Substitutions in a nanobody against an archaeal UPF0201 protein

The target was the UPF0201 protein ENU61_02145 from a Nitrososphaeria archaeon: MYIKYFYSPFIYVMTGGMKIRIEAEVYPTESSEKVIQAAKNLFPTINFYLEDRGGVQIVVGEGAGLESLENLKNMFRNRRIRAAARSILRQSNLNGRMVFHMNKQAAYARQASFTEPFTESPLPPIKVEVEADDIDKLIEWLTE

The starting nanobody, numbered sequentially along its chain, was: EVQLVESGGGLVQAGGSLRLSCVASGITVEDAALAWYRQPPGNERDWVATIFEGITVYADSVKGRFTVSRDNAKNTLYLQMNSLEPEDTATYYCWDEESDIWGQGTLVTVSS

Here is the predicted structure of the unmutated complex.
């Protein structure tokens, strides 16, 4: 019993190789402050900053560990979209790396909503890139 | 109250095509997290495809043969099934995740 409690954090830490990078392009018609807030609503433990890439402003944030995804996990549960999220995320897994896109306007309204780049929304999405030793296990945890 | 009604099932020969419909009420198909599942005779219900917010994803066994689409004006979800194989024989269900409501299913039988 006591040994099991001591080793539970170690099992949790075994997935701690997870790294996350978030990017959101800021169109000239957008407020960079609102784009930062949209990203922050999904990932409140990550600090965001602006980069200028050849005249295009990009909100960028980086984080590590499962805590950086905990709010997103809660949002999938609260909206009751865990199975849909799992299906979408599993299709994005590529050898320890996954990339998915979130709807920026929904994120500003505090909703976790997937989108595809360059399709329905007039605004560019929030791009999320995740690296982990076991992406399949990460997806299971994220959508449980 | 959410209701889902599947139709379009039937008997078809291998290599043939069918289009299934799932008419929804009580939800807006455009906004919903919807999925197609199938239950082969004597087996468990298997995931076939999901559509959510314009993103469609498919089980490996149906990729390239099946296509999910929707008609938002008719509040209807479709499953276009091409190049059907006997292994595709099943009762097909649509499912709304947010309400956890299933349709009653439509039987597809693919003969050799």
């Amino acid at each position: 019993m006591y040994i099991k409690y001591f080793y539970s954090p170690f099992i949790y830490v075994m997935t701690g190789g997870m790294k996350i990078r978030i990017e959101a392009e800021v169109y000239p018609t957008e407020s960079s402050e609102k784009v930062i807030q949209a990203a922050k609503n999904l990932f409140p433990t990550i600090n965001f900053y602006l980069e200028d890439r050849g005249g295009v402003q990009i909100v960028v944030g980086e984080g590590a560990g499962l805590e950086s995804l905990e709010n997103l996990k809660n949002m999938f549960r609260n909206r009751r979209i865990r199975a849909a999220a799992r299906s979408i995320l599993r299709q994005s897994n590529l050898n320890g790396r996954m990339v998915f896109h979130m709807n920026k306007q929904a994120a500003y309204a505090r909703q976790a909503s997937f989108t595809e780049p360059f399709t329905e929304s007039p605004l560019p999405p929030i791009k999320v890139e995740v690296e982990a030793d076991d992406i399949d296990k990460l997806i299971e945890w994220l959508t449980e | 109250e959410v209701q889902l009604v599947e139709s379009g099932g039937g008997l078809v020969q291998a290599g043939g095509s069918l289009r299934l419909s799932c008419v929804a009420s009580g939800i807006t198909v455009e906004d919903a997290a919807l999925a197609w599942y199938r239950q082969p005779p004597g087996n468990e219900r298997d995931w076939v495809a999901t559509i959510f917010e314009g993103i469609t994803v498919y089980a490996d066994s149906v990729k390239g043969r099946f296509t999910v689409s929707r008609d938002n004006a008719k509040n209807t979800l479709y499953l276009q099934m091409n190049s059907l194989e006997p292994e595709d024989t099943a009762t097909y269900y649509c499912w709304d995740e947010e309400s956890d409501i299933w349709g009653q299913g439509t039987l597809v039988t693919v003969s050799s």

All structures and binding effects described here were predicted by computation, and none was tested at the bench.

The first design carried A33K/E97D, and versus the starting nanobody it was predicted to be a far weaker binder. Ala33 in CDR1 had only grazed the target, while Glu97 in CDR3 had hydrogen-bonded to the backbone of the target's helical Arg82, Ala83 and Ala84. The variant could not be placed reliably, and either substitution might have been responsible. The starting nanobody remained the incumbent, the best design so far and the basis for the next.

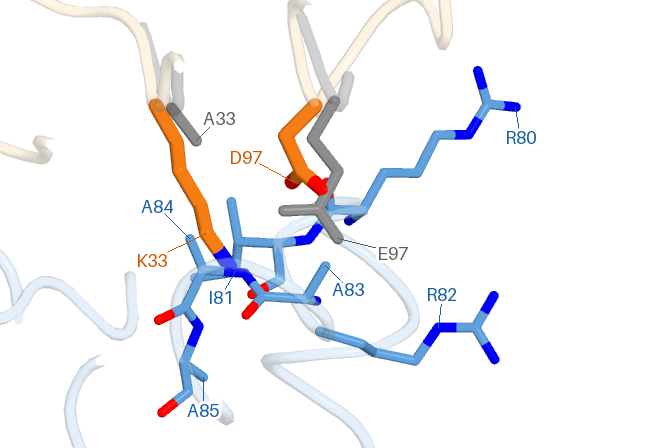
A33K/E97D is laid onto the earlier pose, with old side chains in gray, new ones in orange and target residues Arg80 through Ala85 in blue. Only one of the repeated predictions is pictured each time, with dashes for its possible hydrogen bonds; the text goes by what most predictions agree on, which may be fewer bonds.

F52Y/Y58F left the nanobody a weaker binder in the prediction. In CDR2, Phe58 kept the backbone hydrogen bond that Tyr58 had made to target Gln91. Phe52 had rested against target Arg79, Ile81, Ala84, Ile88 and Phe114. Tyrosine hydrogen-bonded to Arg79 but lost Phe114, and the binder's Glu53 lost its bond to that phenylalanine's backbone. A hydroxyl may have suited this largely nonpolar patch poorly.

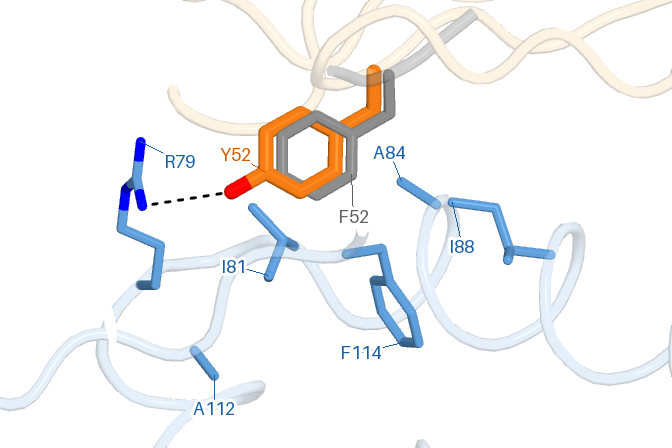
F52Y is shown with target Arg79, Ile81, Ala84, Ile88 and Phe114.

For A33S/F52G, the call was that predicted binding fell sharply. No dependable pose emerged. Glycine removed the CDR2 ring that had covered target Ile81, Ala84 and Ile88, and probably loosened the loop, although the serine in CDR1 could also have contributed.

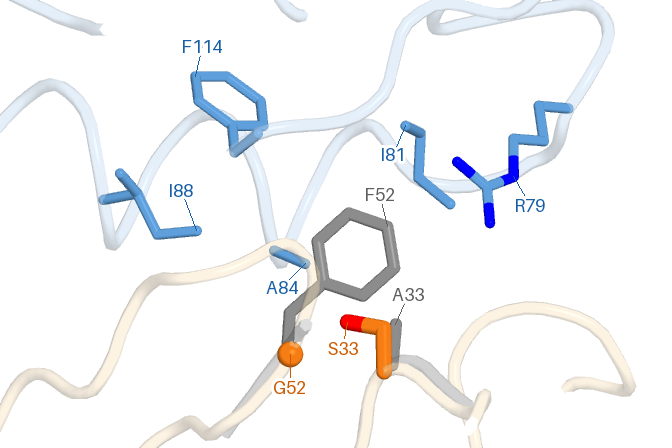
A33S/F52G is overlaid on the earlier pose beside target Ile81, Ala84, Ile88 and Phe114.

Modeling placed F52G/I55F far below the incumbent. The binder again lost its ring at 52, while Ile55, which had nestled against target Ile88, Phe114, Thr115 and Glu116, became bulkier. The complex was left uncertain, so a ring elsewhere in CDR2 evidently offered no rescue.

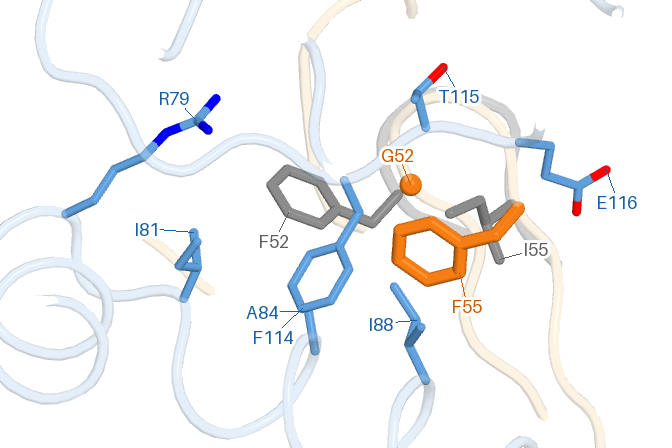
F52G/I55F is overlaid on the earlier pose near target Ile88 and Phe114 through Glu116.

Versus the incumbent, the E97L design was expected to bind much more weakly. It had no convincing pose. Leucine cannot reproduce the glutamate's hydrogen bonds to the backbone of target Arg82 through Ala84. Backbone amides near the start of a helix often need an acceptor, and the binder's Glu97 plausibly supplied that cap.

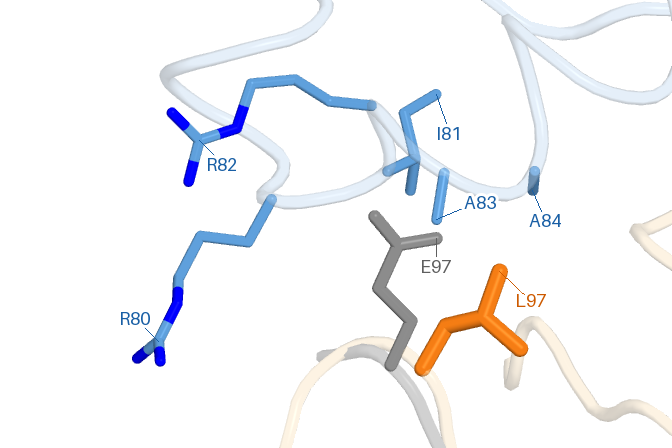
E97L is shown with target Arg80 through Ala84.

F52I/E98R made the nanobody a stronger predicted binder. Ile52 retained only target Ile81 and Ala84 from the ring's contacts, and the binder's Glu53 lost its bond to the backbone of target Phe114. In CDR3, however, where Glu98 had hardly reached the target, Arg98 hydrogen-bonded to the backbone of target Arg79 and engaged Arg80 through packing and a backbone hydrogen bond. Those gains may have outweighed the like charge of Arg79 nearby, but neither substitution was tested alone. Both were carried forward.

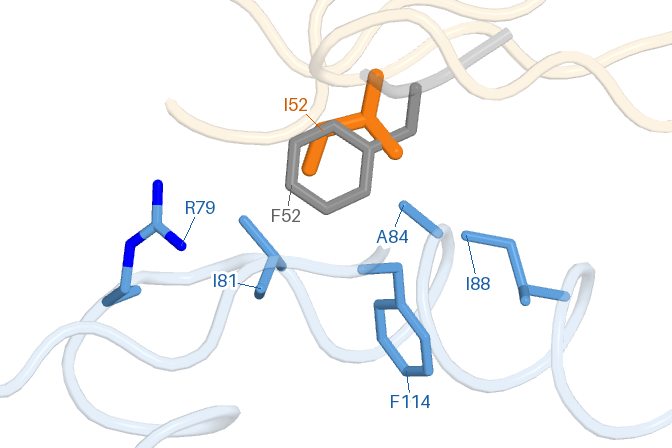
F52I is shown with target Arg79, Ile81, Ala84, Ile88 and Phe114.

The prediction for T50A/R98K was that binding went steeply down. Alanine trimmed the CDR2 threonine that had touched target Ala84, and lysine replaced the arginine bonded to the backbone of target Arg79. With no trustworthy pose, the two effects could not be separated.

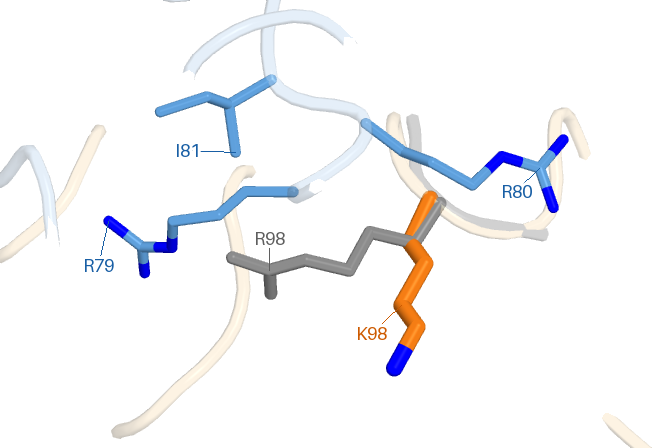
R98K is overlaid on the earlier pose beside target Arg79, Arg80 and Ile81.

The calculations put Y58A/E97W well beneath the incumbent. Its position on the target was unresolved. The binder's Tyr58 had bonded to target Gln91 through its backbone, which alanine could in principle still do. Suspicion therefore fell more on Trp97, a large ring unable to accept the glutamate's hydrogen bonds.

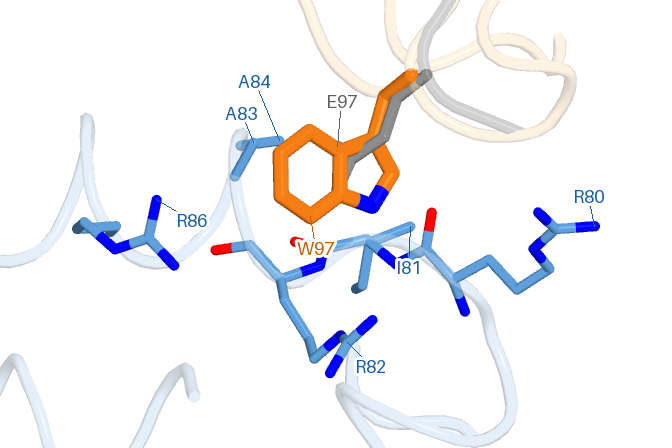
E97W is overlaid on the earlier pose near target Arg80 through Ala84 and Arg86.

Compared with the incumbent, D31N/R98D was modeled as much the weaker binder. Asp31 in CDR1 had made no steady target contact, and the variant found no clear placement. Aspartate at 98 might seem a natural partner for target Arg79 and Arg80, but it is short and its side chain cannot donate a hydrogen bond, which may have mattered more than charge.

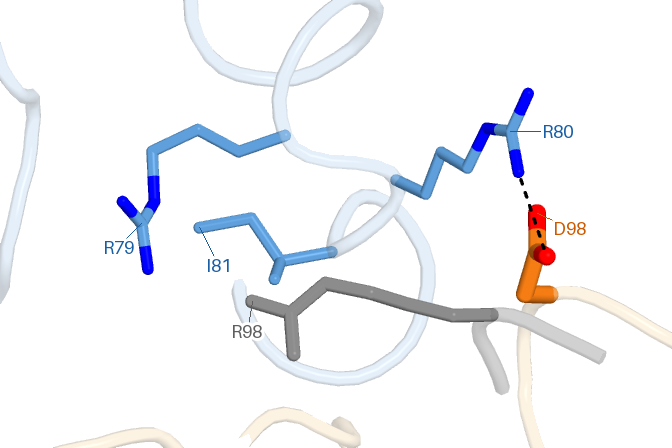
R98D is shown with target Arg79, Arg80 and Ile81.

R98K alone left the nanobody with far weaker predicted binding. The pose became unreliable even though the positive charge was preserved. Perhaps lysine's amine could not stand in for arginine's flat hydrogen-bonding group at the backbone of target Arg79. This substitution was also enough to account for the fall seen with T50A/R98K, leaving the effect of T50A unknown.

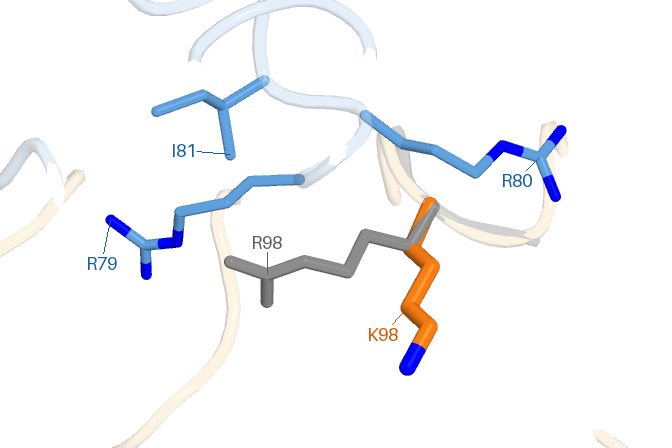
R98K is superimposed on the earlier pose with target Arg79 through Ile81.

For E97D, the computed verdict was a large drop in binding. The binder's Asp97 still bonded to the backbone of target Ala83 and Ala84, but lost the bond to Arg82 and the packing against Arg80. New packing and a hydrogen bond between binder Thr50 and target Ser87 did not compensate. With the charge unchanged, the likely lesson was that the carboxylate needed glutamate's extra methylene for reach.

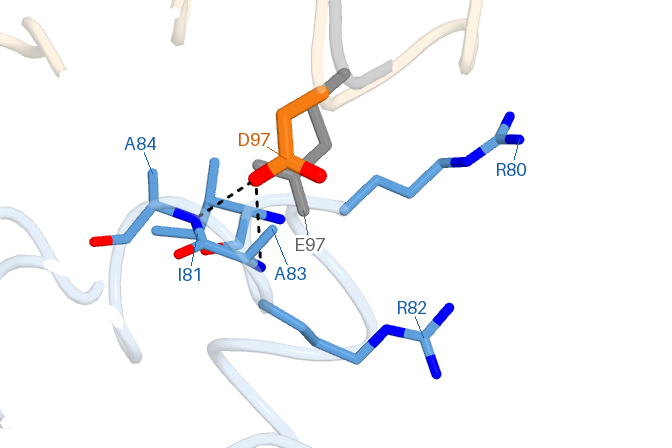
E97D is shown with target Arg80 through Ala84.

Modeling ranked T50L/R98Q far below the incumbent. Leucine added bulk where the binder's Thr50 had met target Ala84, while glutamine removed the binder's positive charge beside target Arg79. No credible pose was available to show which change mattered.

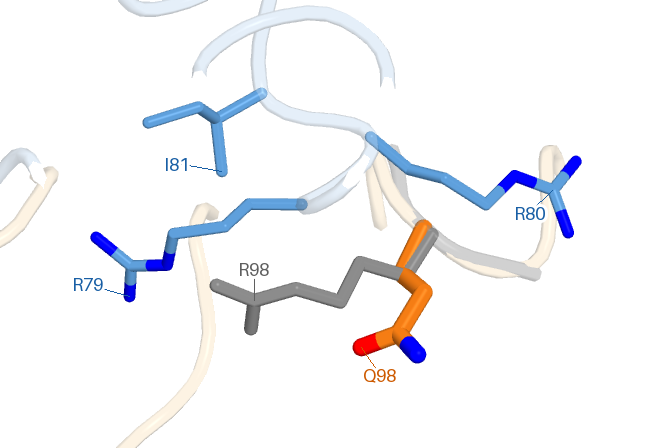
R98Q is overlaid on the earlier pose beside target Arg79, Arg80 and Ile81.

Against the incumbent, A33V/E53M was predicted to be a much poorer binder. It settled into no definite pose. Methionine could not keep the salt bridge from binder Glu53 to target Arg79, and valine enlarged a CDR1 residue lying close to target Ile81 and Ala84. Lost charge pairing, crowding or both could have been the cause.

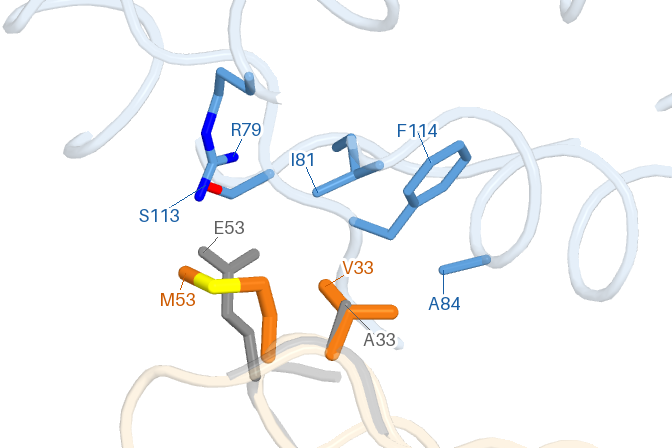
A33V/E53M is overlaid on the earlier pose near target Arg79, Ile81, Ala84 and Ser113.

R98Q by itself yielded a stronger binder in the model. Gln98 kept arginine's hydrogen bonds with target Arg79 and Arg80, and lay against Ile81 as well as Arg80. Its neutral amide apparently preserved a flat donor group while relieving the repulsion from Arg79. This design became the incumbent, and it pointed to Leu50 as the trouble in T50L/R98Q.

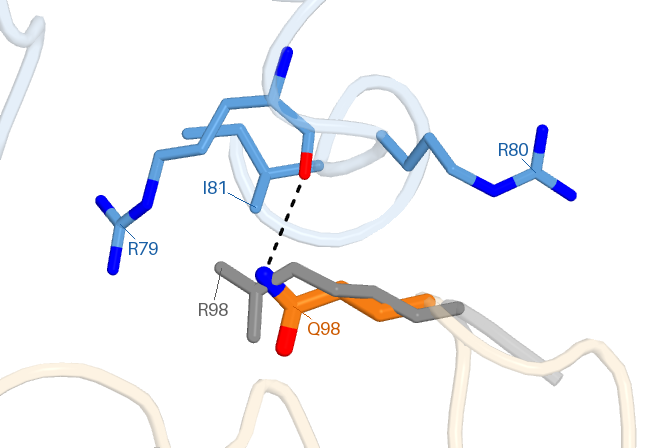
R98Q is shown with target Arg79, Arg80 and Ile81.

The call for E53D/V57A was that predicted binding went up. The binder's Asp53 kept the salt bridge to target Arg79 and the contact with Ser113, added packing against Phe114 and recovered the bond to its backbone. Binder Ala57 still touched target Ser87 and Ile88 but gave up valine's contact with Gln91. That glutamine now bonded to the backbone of binder Thr56 instead of to Tyr58 and Lys63, while binder Thr50 and Ile52 reached target Ser87 and Ile88, respectively. The shorter side chains may together have let CDR2 settle closer, and both were kept.

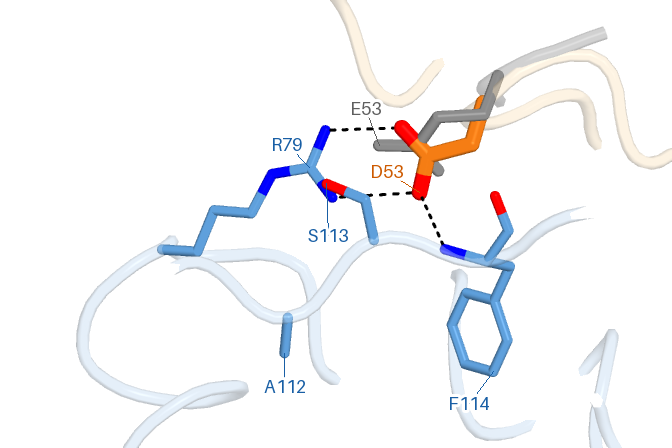
E53D is shown with target Arg79, Ala112, Ser113 and Phe114.

The calculations set T56P/E97I far behind the new incumbent. No reliable complex resulted. Proline lacks a backbone amide hydrogen and could have disrupted the bond from binder position 56 to target Gln91, while isoleucine at 97 offered no acceptor for the backbone of target Arg82 through Ala84.

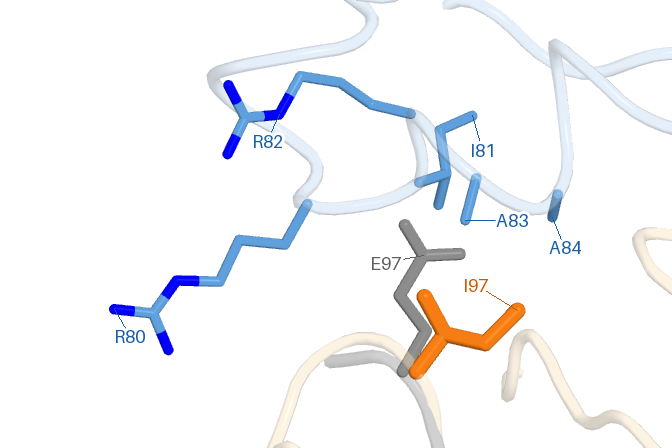
E97I is overlaid on the earlier pose beside target Arg80 through Ala84.

Versus the incumbent, the A33Q design was expected to be a far weaker binder. The binder's Ala33 had merely brushed target Ile81 and Ala84, and the variant's pose was uncertain, so the contacts alone did not explain the drop. Possibly there was no room for a longer, polar side chain.

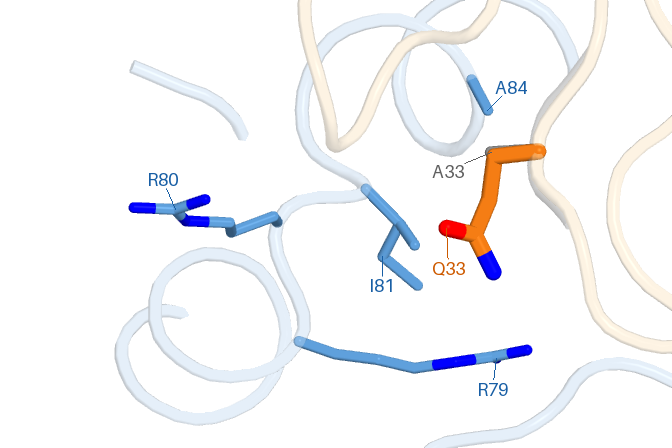
A33Q is overlaid on the earlier pose near target Arg79, Arg80, Ile81 and Ala84.

D53K/E97V left the nanobody with much weaker computed binding. Lysine put a positive charge where the binder had paired with target Arg79, and valine removed the carboxylate that had met the backbone of target Arg82 through Ala84. Either could explain why no clear pose was found.

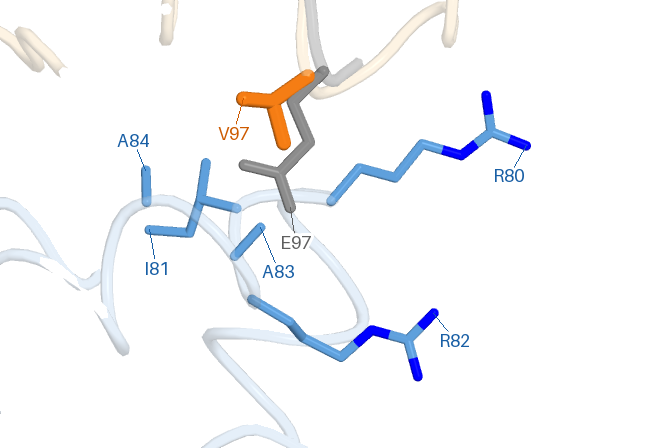
E97V is overlaid on the earlier pose with target Arg80 through Ala84.

The best design overall combined F52I/E53D/V57A/E98Q. It was predicted to bind far better than the starting nanobody, with a confidently modeled interface, and its sequence was: EVQLVESGGGLVQAGGSLRLSCVASGITVEDAALAWYRQPPGNERDWVATIIDGITAYADSVKGRFTVSRDNAKNTLYLQMNSLEPEDTATYYCWDEQSDIWGQGTLVTVSS

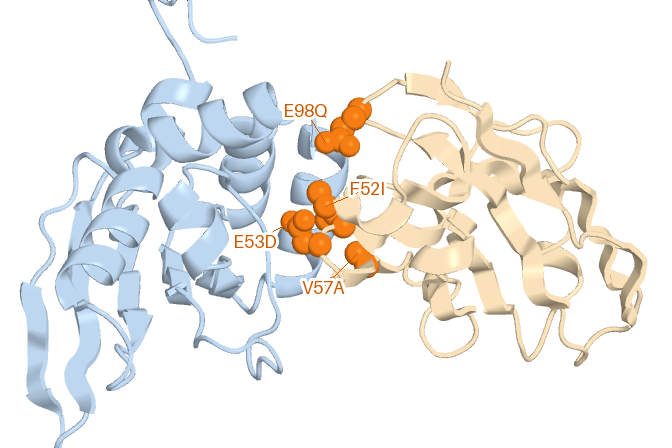
The final complex is shown with the target in pale blue, the binder in pale orange and the side chains that differ from the start as orange spheres.

So what did this target want from a binder? In CDR3, the predictions favored glutamate at 97, long enough to hydrogen-bond along the backbone of target Arg82, Ala83 and Ala84, and a neutral donor, glutamine, at 98 beside target Arg79 and Arg80. In CDR2, they favored nonpolar side chains at 52 and 55, both isoleucine in the best design, over target Ile81, Ala84, Ile88 and Phe114. They also favored aspartate at 53, paired with target Arg79, in combination with a small alanine at 57, an arrangement in which the backbone of binder Thr56 met target Gln91.

The predictions argued against shortening the binder's Glu97 or making it nonpolar, against lysine at 98, and against enlarging Ala33 or Thr50. Glycine or tyrosine at 52, loss of the acid at 53, proline at 56 and aspartate at 98 also looked unfavorable, though each appeared only alongside another substitution. Despite the arginines at this site, the models favored side chains with the reach and hydrogen-bonding groups to meet the target's backbone over charge matching alone.